Scientist: The target is a DeoR/GlpR family DNA-binding transcription regulator from Corynebacterium, possibly just one domain of it. What does the site look like?

Colleague: It spans an exposed strand edge, the neighboring helices and several loops. Every structure and binding effect we discuss is computed, with nothing measured.

Scientist: Here is the target: MAAEAARLVEPGSCVLVDSGTTPTAVARNLAGMDITALAMSLYAGAALAKTPGSDVIIPGGTVNSDDLAVYGAEAVETVLSMRFDLAIVGICACTPSVGLMSPNLTEATIKRAYFQAARRVIVVTTPEKFTRMSAHRVATFDQVDTVITTTDLSQDLAQDVVDAGANLTMVPVEGA

And the starting 63-residue minibinder: HERNLRIFGLSLEELLELAREHLEKAEEDAEDGSGESAEERRQAEDLYDVAEDLMEQYQEENQ

Here is the predicted structure of the unmutated complex.
Amino acid sequence: MAAEAARLVEPGSCVLVDSGTTPTAVARNLAGMDITALAMSLYAGAALAKTPGSDVIIPGGTVNSDDLAVYGAEAVETVLSMRFDLAIVGICACTPSVGLMSPNLTEATIKRAYFQAARRVIVVTTPEKFTRMSAHRVATFDQVDTVITTTDLSQDLAQDVVDAGANLTMVPVEGA
Amino acid sequence: HERNLRIFGLSLEELLELAREHLEKAEEDAEDGSGESAEERRQAEDLYDVAEDLMEQYQEENQ
């Protein structure tokens, strides 16, 4: 998943990288590329910055001590103050009929800002997330340019994602 | 630019403290063969390495 998402990023572009383990793995695959990146977690920022080449920004705001993600009004303001060619977004819950969801308003607020600030949004997530419900709507799949997941997503769910308006890329499950 | 990283809202001391704390947690939580545990450890290691490098650069420039 991470390598496939990284292939959608072009040198010279401005990219937003969401918090979470999957977007951080994408950031690791982007390390050394000539891009400007806003990283929404300390982990994603470090993954990008460990290899020279990128102009990496971690916004101000509230740092969540559990996942080291950055949230809050200052972080939202920074996202909305920039224009991104691509946003790489993780999600913990989605269904084709409802769209992308978040467990709390703080996370939903920042993720909604990603969809406002980016020309294209790429969602990178695992198949188990596609049947989960959560309290806060973030976006519908017709607002997503491409969903990247693994080939163990059910055929019915894969079709439902495409019918909801997103491009779908499925990659083999990475070896152990 | 070799490493162009701008962090707003945290001092280098706070960054290094968070980085060390999270690496220790990831090492303690390391278990048999969890792919998610390995990824969590990897990201914590990356953060600690970057934080340590930034602190070393700061100390060299101010000594």
């Amino acid at each position: 998943m991470a390598a496939e998402a990284a292939r959608l990023v072009e040198p010279g572009s401005c990219v937003l990288v969401d918090s979470g383990t999957t977007p951080t793995a994408v950031a690791r695959n982007l390390a050394g590329m000539d891009i400007t990146a806003l990283a929404m977690s300390l982990y994603a920022g470090a993954a990008l910055a460990k290899t020279p080449g990128s102009d990496v920004i971690i916004p101000g705001g509230t740092v969540n001590s559990d996942d080291l993600a950055v949230y809050g009004a200052e972080a939202v303001e920074t996202v909305l103050s920039m224009r991104f060619d691509l946003a790489i977004v993780g999600i913990c819950a989605c269904t084709p009929s409802v769209g992308l969801m978040s467990p709390n308003l703080t996370e939903a607020t920042i993720k909604r800002a990603y969809f406002q600030a980016a020309r294209r949004v790429i969602v990178v997530t695992t198949p188990e997330k596609f049947t989960r419900m959560s309290a806060h709507r973030v976006a519908t799949f017709d607002q997503v340019d491409t969903v990247i997941t693994t080939t163990d997503l059910s055929q019915d769910l894969a079709q439902d994602v495409v019918d909801a308006g997103a491009n779908l890329t499925m990659v083999p499950v990475e070896g152990a | 630019h070799e490493r162009n990283l701008r962090i707003f809202g945290l001092s280098l001391e706070e960054l290094l403290e968070l980085a060390r704390e999270h690496l220790e947690k990831a090492e303690e939580d390391a278990e048999d063969g969890s792919g998610e545990s390995a990824e969590e450890r990897r990201q914590a290691e990356d953060l600690y390495d970057v934080a340590e490098d930034l602190m070393e650069q700061y100390q060299e420039e101010n000594q």

How do they fit together?

Colleague: In the model, the binder's strand pairs with the backbone of target Val56 and Ile58. Its first helix reaches target Leu68, and its second lies across target Leu42, Tyr43 and Ala46, near the positive Arg28 and Lys50. Swaps are always in the binder, and each variant is compared with the baseline, the best design so far.

Scientist: Take Glu2Lys, Leu15Ile, Glu39Met and Gln43Glu. Glu2 and Leu15 graze target Pro52 and Leu42, respectively. Glu39 forms a salt bridge with target Arg28, and Gln43 rests on target Tyr43. Would these raise or lower predicted binding?

Colleague: Lower it, most likely. Lys2 and Ile15 make no lasting contact, Glu43 adds target Thr24, and Met39 trades the salt bridge for target Thr21. The lost contacts may add up, but no swap is isolated.

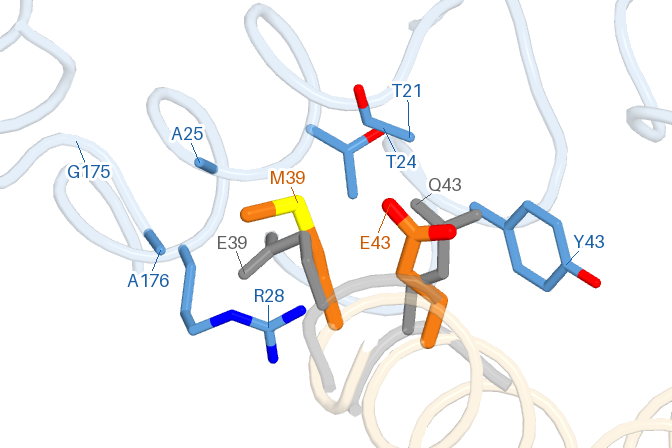
Gln43Glu and Glu39Met near target Thr21, Thr24, Arg28 and Tyr43, with old side chains gray, new ones orange and target residues blue. Throughout, dashed lines are the polar contacts of just the one model drawn; some don't hold up in repeat predictions, and the text doesn't count them.

Scientist: Consider Arg3Leu, Ile7Thr, Glu39Thr and Leu47Lys. Arg3 hydrogen-bonds to the backbone of target Ala49 and Lys50, Ile7 touches target Ile58, Glu39 has its salt bridge, and Leu47 nestles against target Leu42, Tyr43 and Ala46. Is this stickier?

Colleague: No, it is predicted to be far less sticky, with no reliable placement on the target. Putting charged lysine into a greasy patch is a plausible cause.

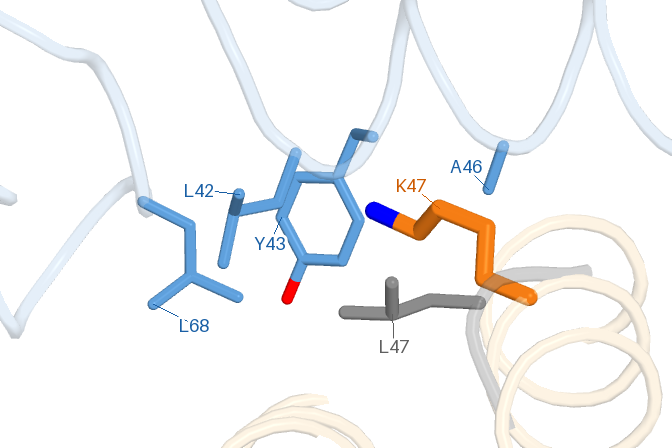
Leu47Lys by target Leu42, Tyr43 and Ala46, with the variant laid onto the earlier design's pose.

Scientist: Do Ile7Gln and Leu47Ile, at those same hydrophobic contacts, make it bind better?

Colleague: No, computed binding is far worse, and the docking is uncertain. Glutamine brings a polar group to target Ile58, while isoleucine branches closer to the backbone than leucine. Either could spoil the fit.

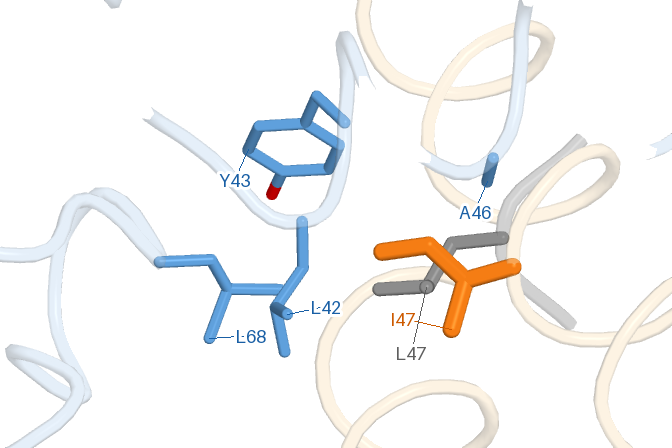
Leu47Ile beside target Leu42, Tyr43, Ala46 and Leu68.

Scientist: What about Arg6Lys with His22Val? Arg6 pairs through its backbone with target Val56 and Ile58. His22 hydrogen-bonds to target Tyr43 and the Ser65 backbone, and touches target Leu68. Is binding enhanced?

Colleague: No, it is greatly reduced in the prediction, and no convincing complex emerges. Valine cannot make histidine's side-chain hydrogen bonds, which may matter, though the lysine could contribute.

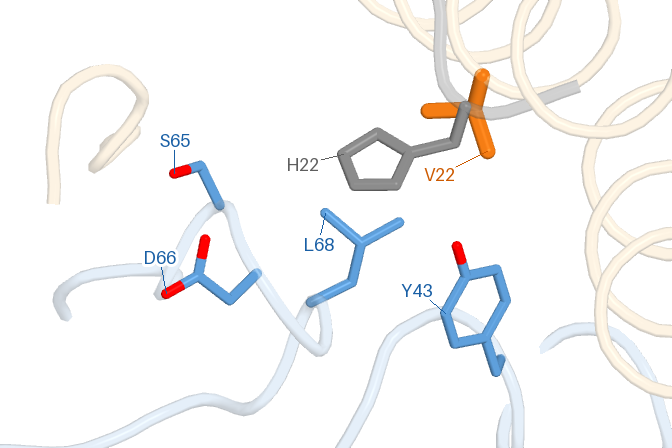
His22Val near target Tyr43, Ser65, Asp66 and Leu68.

Scientist: Take Asn4Lys and Leu18Ile. Asn4 hydrogen-bonds to target Asp55 and pairs with target Val56, while Leu18 brushes target Leu42 and Leu68. Which way would binding move?

Colleague: Up, the prediction says, so this becomes the baseline. Lys4 keeps the backbone pairing but loses the hydrogen bond to Asp55, which now forms a salt bridge with binder Arg6. Ile18 settles against target Leu68. Both snugger packing and positive charge near the aspartate could help.

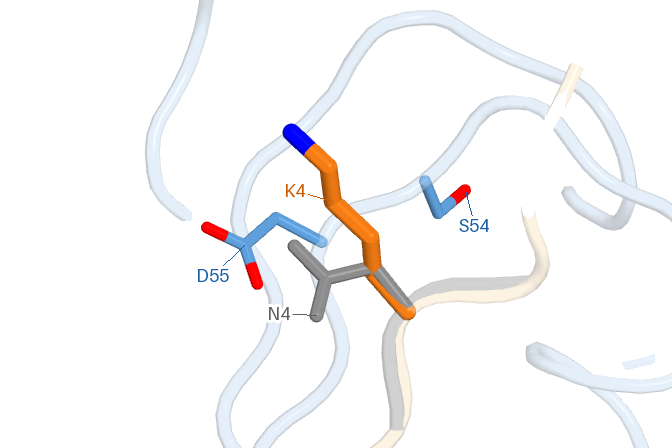
Asn4Lys beside target Ser54 and Asp55.

Scientist: Consider His1Tyr, Arg6Phe, Arg42Trp and Gln43Thr. His1 has no regular partner, Arg6 has that new bridge, Arg42 lies against the like-charged target Arg28, and Gln43 touches target Thr24 and Tyr43. Any stickier?

Colleague: No, much less sticky by the computation, which cannot place it with confidence. Phenylalanine cannot keep the bridge to target Asp55, one possible cost among several.

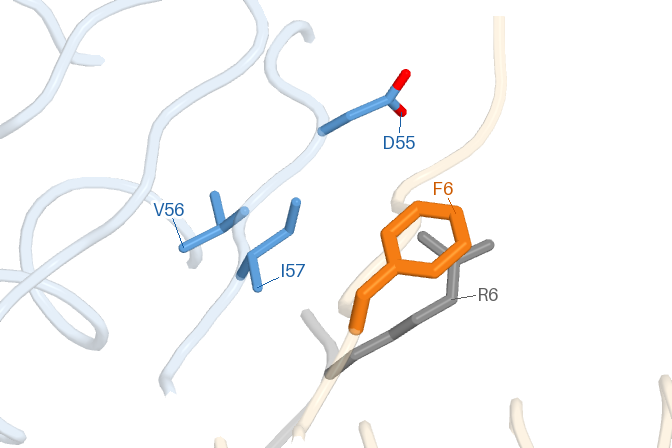
Arg6Phe by target Asp55, Val56 and Ile57.

Scientist: Do Glu2Val, Glu39Asp, Arg42Lys and Leu47Ser improve binding? Glu2 skims target Pro52, Glu39 touches target Thr21 and bridges to Arg28, Arg42 adjoins that same arginine, and Leu47 fills the greasy patch.

Colleague: No, predicted binding drops sharply and the arrangement is unresolved. Small, polar serine would probably leave that patch poorly covered.

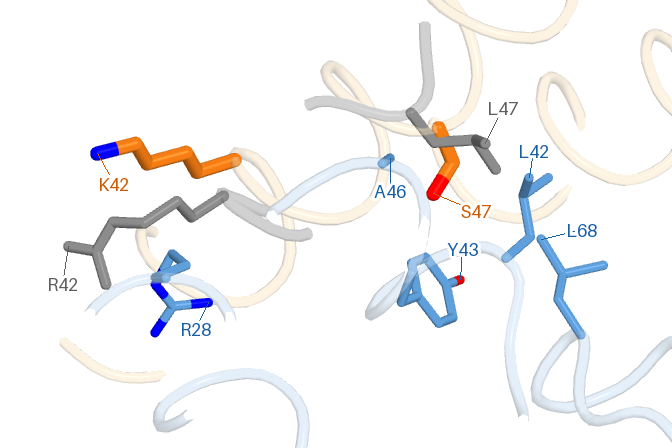
Leu47Ser and Arg42Lys near target Arg28, Leu42, Tyr43 and Ala46.

Scientist: Take Lys4Asn, His22Arg, Arg42Glu and Gln43Glu. Lys4 pairs with target Val56, His22 meets target Tyr43, Ser65 and Leu68, Arg42 faces target Arg28, and Gln43 touches target Thr24 and Tyr43. Does this variant enhance binding?

Colleague: No, it reduces modelled binding. Yet Asn4 regains its hydrogen bond, and both glutamates bridge to target Arg28. Arg22 bonds to the backbone of target Ser65 and Asp66 but loses Tyr43. The contacts don't readily explain the drop; extra salt bridges guarantee nothing.

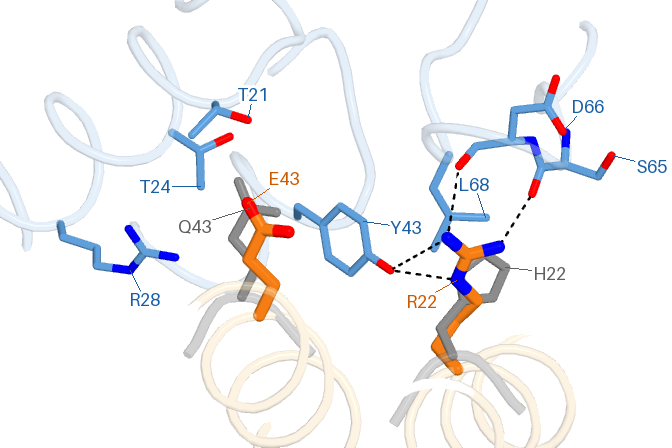
His22Arg and Gln43Glu among target Arg28, Tyr43, Ser65, Asp66 and Leu68.

Scientist: Would Phe8Ile and Arg42Tyr raise or lower binding? Phe8 covers target Ile57 and pairs with the Ile58 backbone, and Arg42 leans on target Arg28.

Colleague: The expectation is lower. Ile8 keeps the backbone bond but shifts to target Pro59 and Gly60, and Tyr42 finds no stable partner. Uncovering target Ile57 may be the cost.

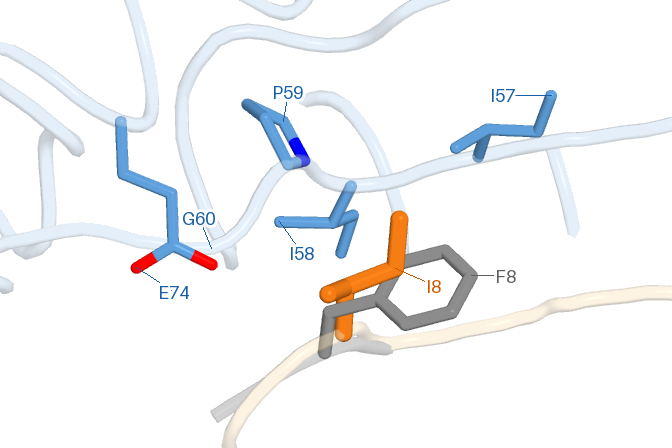
Phe8Ile near target Ile57, Ile58, Pro59 and Gly60.

Scientist: Consider Glu2Arg and Glu39Thr. Glu2 grazes target Pro52, and Glu39 contacts target Thr21 and bridges to Arg28. Is this stickier?

Colleague: Yes, it is predicted to be stickier, and both swaps carry forward. Arg2 still grazes Pro52, which binder His1 now rests against, while Thr39 only brushes Thr21. The gain has no clear explanation, but that salt bridge appears dispensable.

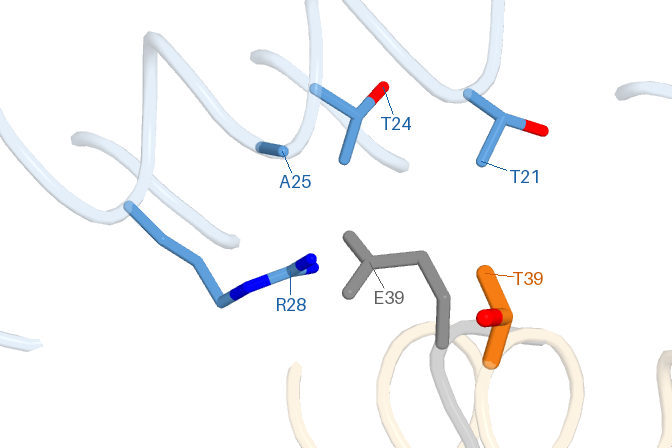
Glu39Thr near target Thr21, Thr24 and Arg28.

Scientist: What about Lys4Leu, Arg6Ile, Ile18Trp and His22Ile? Lys4 and Arg6 pair with the target strand and contact its Asp55, Ile18 touches target Leu42 and Leu68, and His22 bonds to target Tyr43 and Ser65. Does it bind better?

Colleague: No, far worse in the model, with no dependable binding mode. The swaps strip out polar partners for the target, and tryptophan may be too bulky.

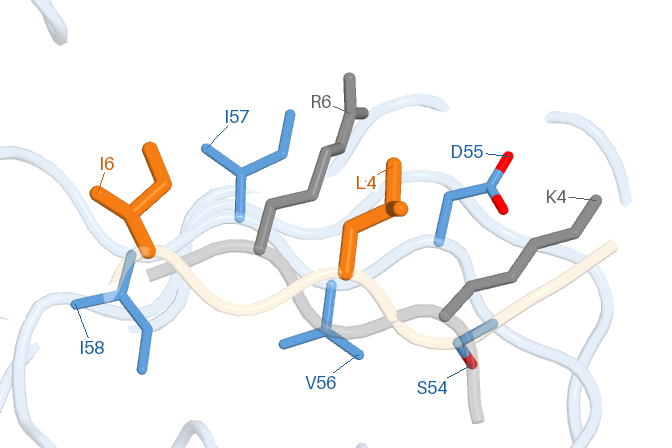
Lys4Leu and Arg6Ile along target Asp55, Val56, Ile57 and Ile58.

Scientist: Do His22Tyr and Val50Met enhance binding? His22 has those same hydrogen bonds, and Val50 sits against target Ala46, Ala49 and Lys50.

Colleague: No, they greatly reduce predicted binding and leave the position in doubt. Both replacements are larger, so crowding is possible at either spot.

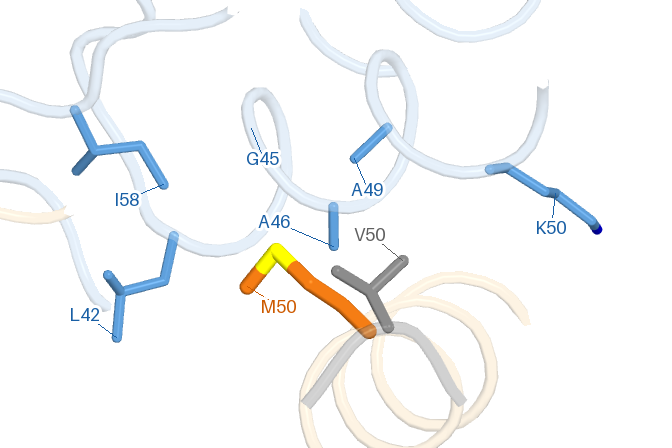
Val50Met by target Ala46, Ala49 and Lys50.

Scientist: Take Lys4His, Arg42Met, Leu47Phe and Val50Ile. Lys4 touches target Asp55, Arg42 touches target Arg28, and Leu47 and Val50 flank target Ala46. Would binding rise or fall?

Colleague: It is expected to fall steeply, and no trustworthy fit appears. Enlarging both hydrophobic side chains might hold the helices apart, though the other swaps cloud that reading.

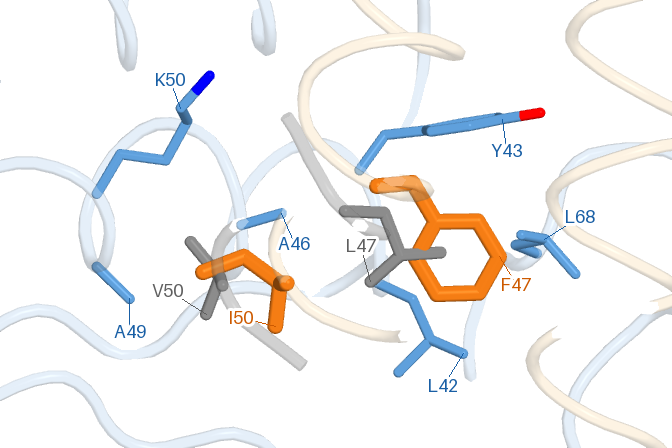
Leu47Phe and Val50Ile near target Leu42, Tyr43, Ala46, Ala49 and Lys50.

Scientist: Consider Leu5Val and Leu10Tyr. Leu5 lies among target Ala49, Val56 and Ile58, and Leu10 meets target Leu42. Is this one stickier?

Colleague: No, it is computed to be less sticky. Val5 loses Ile58 and hardly reaches the other two, probably underfilling the pocket. Tyr10 leaves Leu42 for target Val63 and a hydrogen bond to the Gly61 backbone.

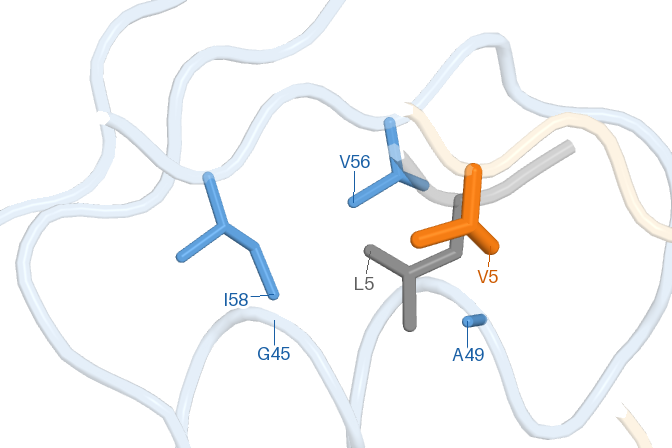
Leu5Val among target Gly45, Ala49, Val56 and Ile58.

Scientist: Do Arg3Ile and Glu40Arg make it bind better? Arg3 bonds to the backbone of target Ala49 and Lys50, while Glu40 has no consistent contact.

Colleague: Yes, predicted binding goes up, making this the baseline. Ile3 and Arg40 lightly touch target Ala49 and Thr21, respectively. Binder Gln43 gains a hydrogen bond to that threonine's backbone, though some packing is lost elsewhere. Removing positive charge beside target Lys50 might help, but the contacts don't settle it.

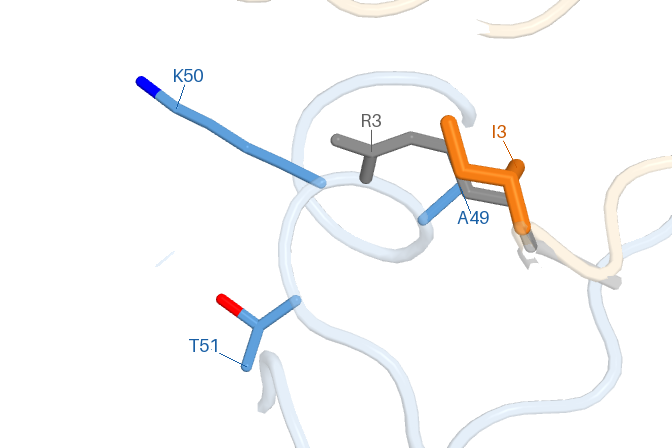
Arg3Ile beside target Ala49, Lys50 and Thr51.

Scientist: What about Lys4Phe and Arg42Trp? Lys4 pairs with target Val56, and Arg42 still adjoins target Arg28. Is binding enhanced?

Colleague: No, the model has it reduced, despite a new salt bridge from binder Asp49 to target Lys50. Phe4 keeps only the backbone pairing, and Trp42 has no lasting contact. Losing positive charge near target Asp55 may hurt.

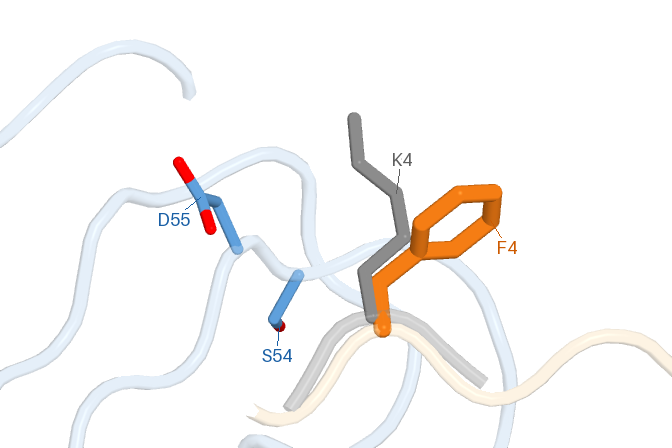
Lys4Phe beside target Ser54 and Asp55.

Scientist: Take His1Gly, Leu5Met, Ile7Val and Gln43Glu. His1 rests on target Pro52, Leu5 occupies its pocket, Ile7 touches target Ile58, and Gln43 contacts target Thr21 and Thr24. Would these raise or lower binding?

Colleague: Raise it, by the prediction, and all are kept. Met5 reaches target Gly45 as well, Val7 adds target Leu42, and Glu43 lies against target Thr24 and Tyr43. Gly1 hardly meets target Pro52, but binder Ile3 now does. Fuller hydrophobic packing plausibly outweighs the lost hydrogen bonds, including binder His22's to target Tyr43.

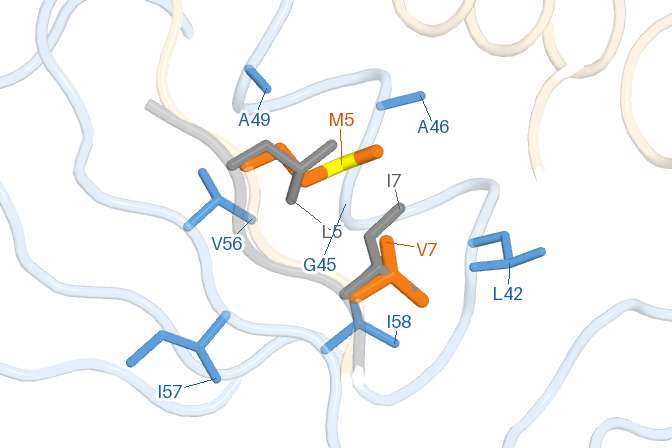
Leu5Met and Ile7Val among target Leu42, Gly45, Ala49, Val56 and Ile58.

Scientist: Do Arg42Gln and Gln59Ile make it stickier? Arg42 remains against target Arg28, and Gln59 has no regular target contact.

Colleague: No, it is predicted to be about equally sticky, so the baseline stands. Neither new residue holds a contact. Relief from charge repulsion may offset lost packing, or position 42 may simply contribute little.

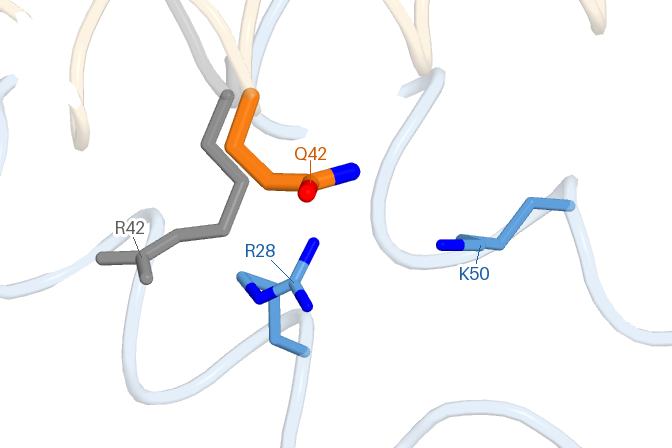
Arg42Gln near target Arg28 and Lys50.

Scientist: Which design comes out best overall?

Colleague: The one combining His1Gly, Glu2Arg, Arg3Ile, Asn4Lys, Leu5Met, Ile7Val, Leu18Ile, Glu39Thr, Glu40Arg and Gln43Glu. It is predicted to bind far better than the start, with a confidently modelled interface.

Its sequence is: GRIKMRVFGLSLEELLEIAREHLEKAEEDAEDGSGESATRRREAEDLYDVAEDLMEQYQEENQ

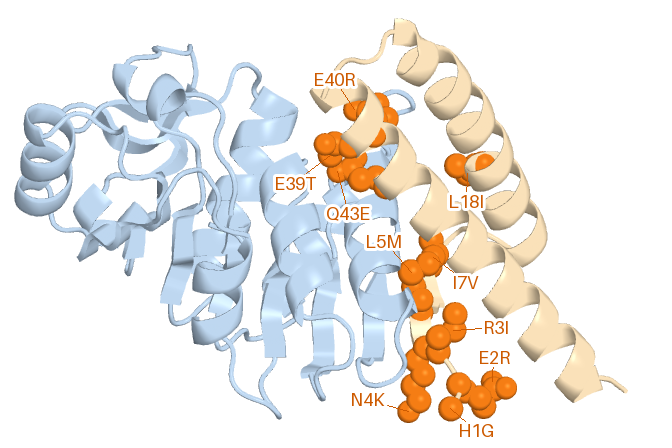
The whole final complex, with the target pale blue, the binder pale orange and side chains that differ from the start as orange spheres.

Scientist: So what does this target want from a binder?

Colleague: The predictions favor a strand paired with target Val56 and Ile58, with Lys4 and Arg6 near target Asp55. They favor a long hydrophobic side chain at binder position 5, a compact one at 7, and Phe8 over target Ile57.

On the binder's helices, they favor Ile18 and His22 against target Leu68, with the histidine bonding to the target's Ser65 backbone. Leu47 and Val50 cover the patch around target Ala46, while binder Asp46, never swapped, bridges to target Arg28 and Lys50.

The swaps all come in groups, so individual blame is tentative. Still, the predictions argue against replacing binder Arg6, His22, Leu47 or Val50, shrinking position 5, making position 7 polar, or adding salt bridges to target Arg28 for their own sake.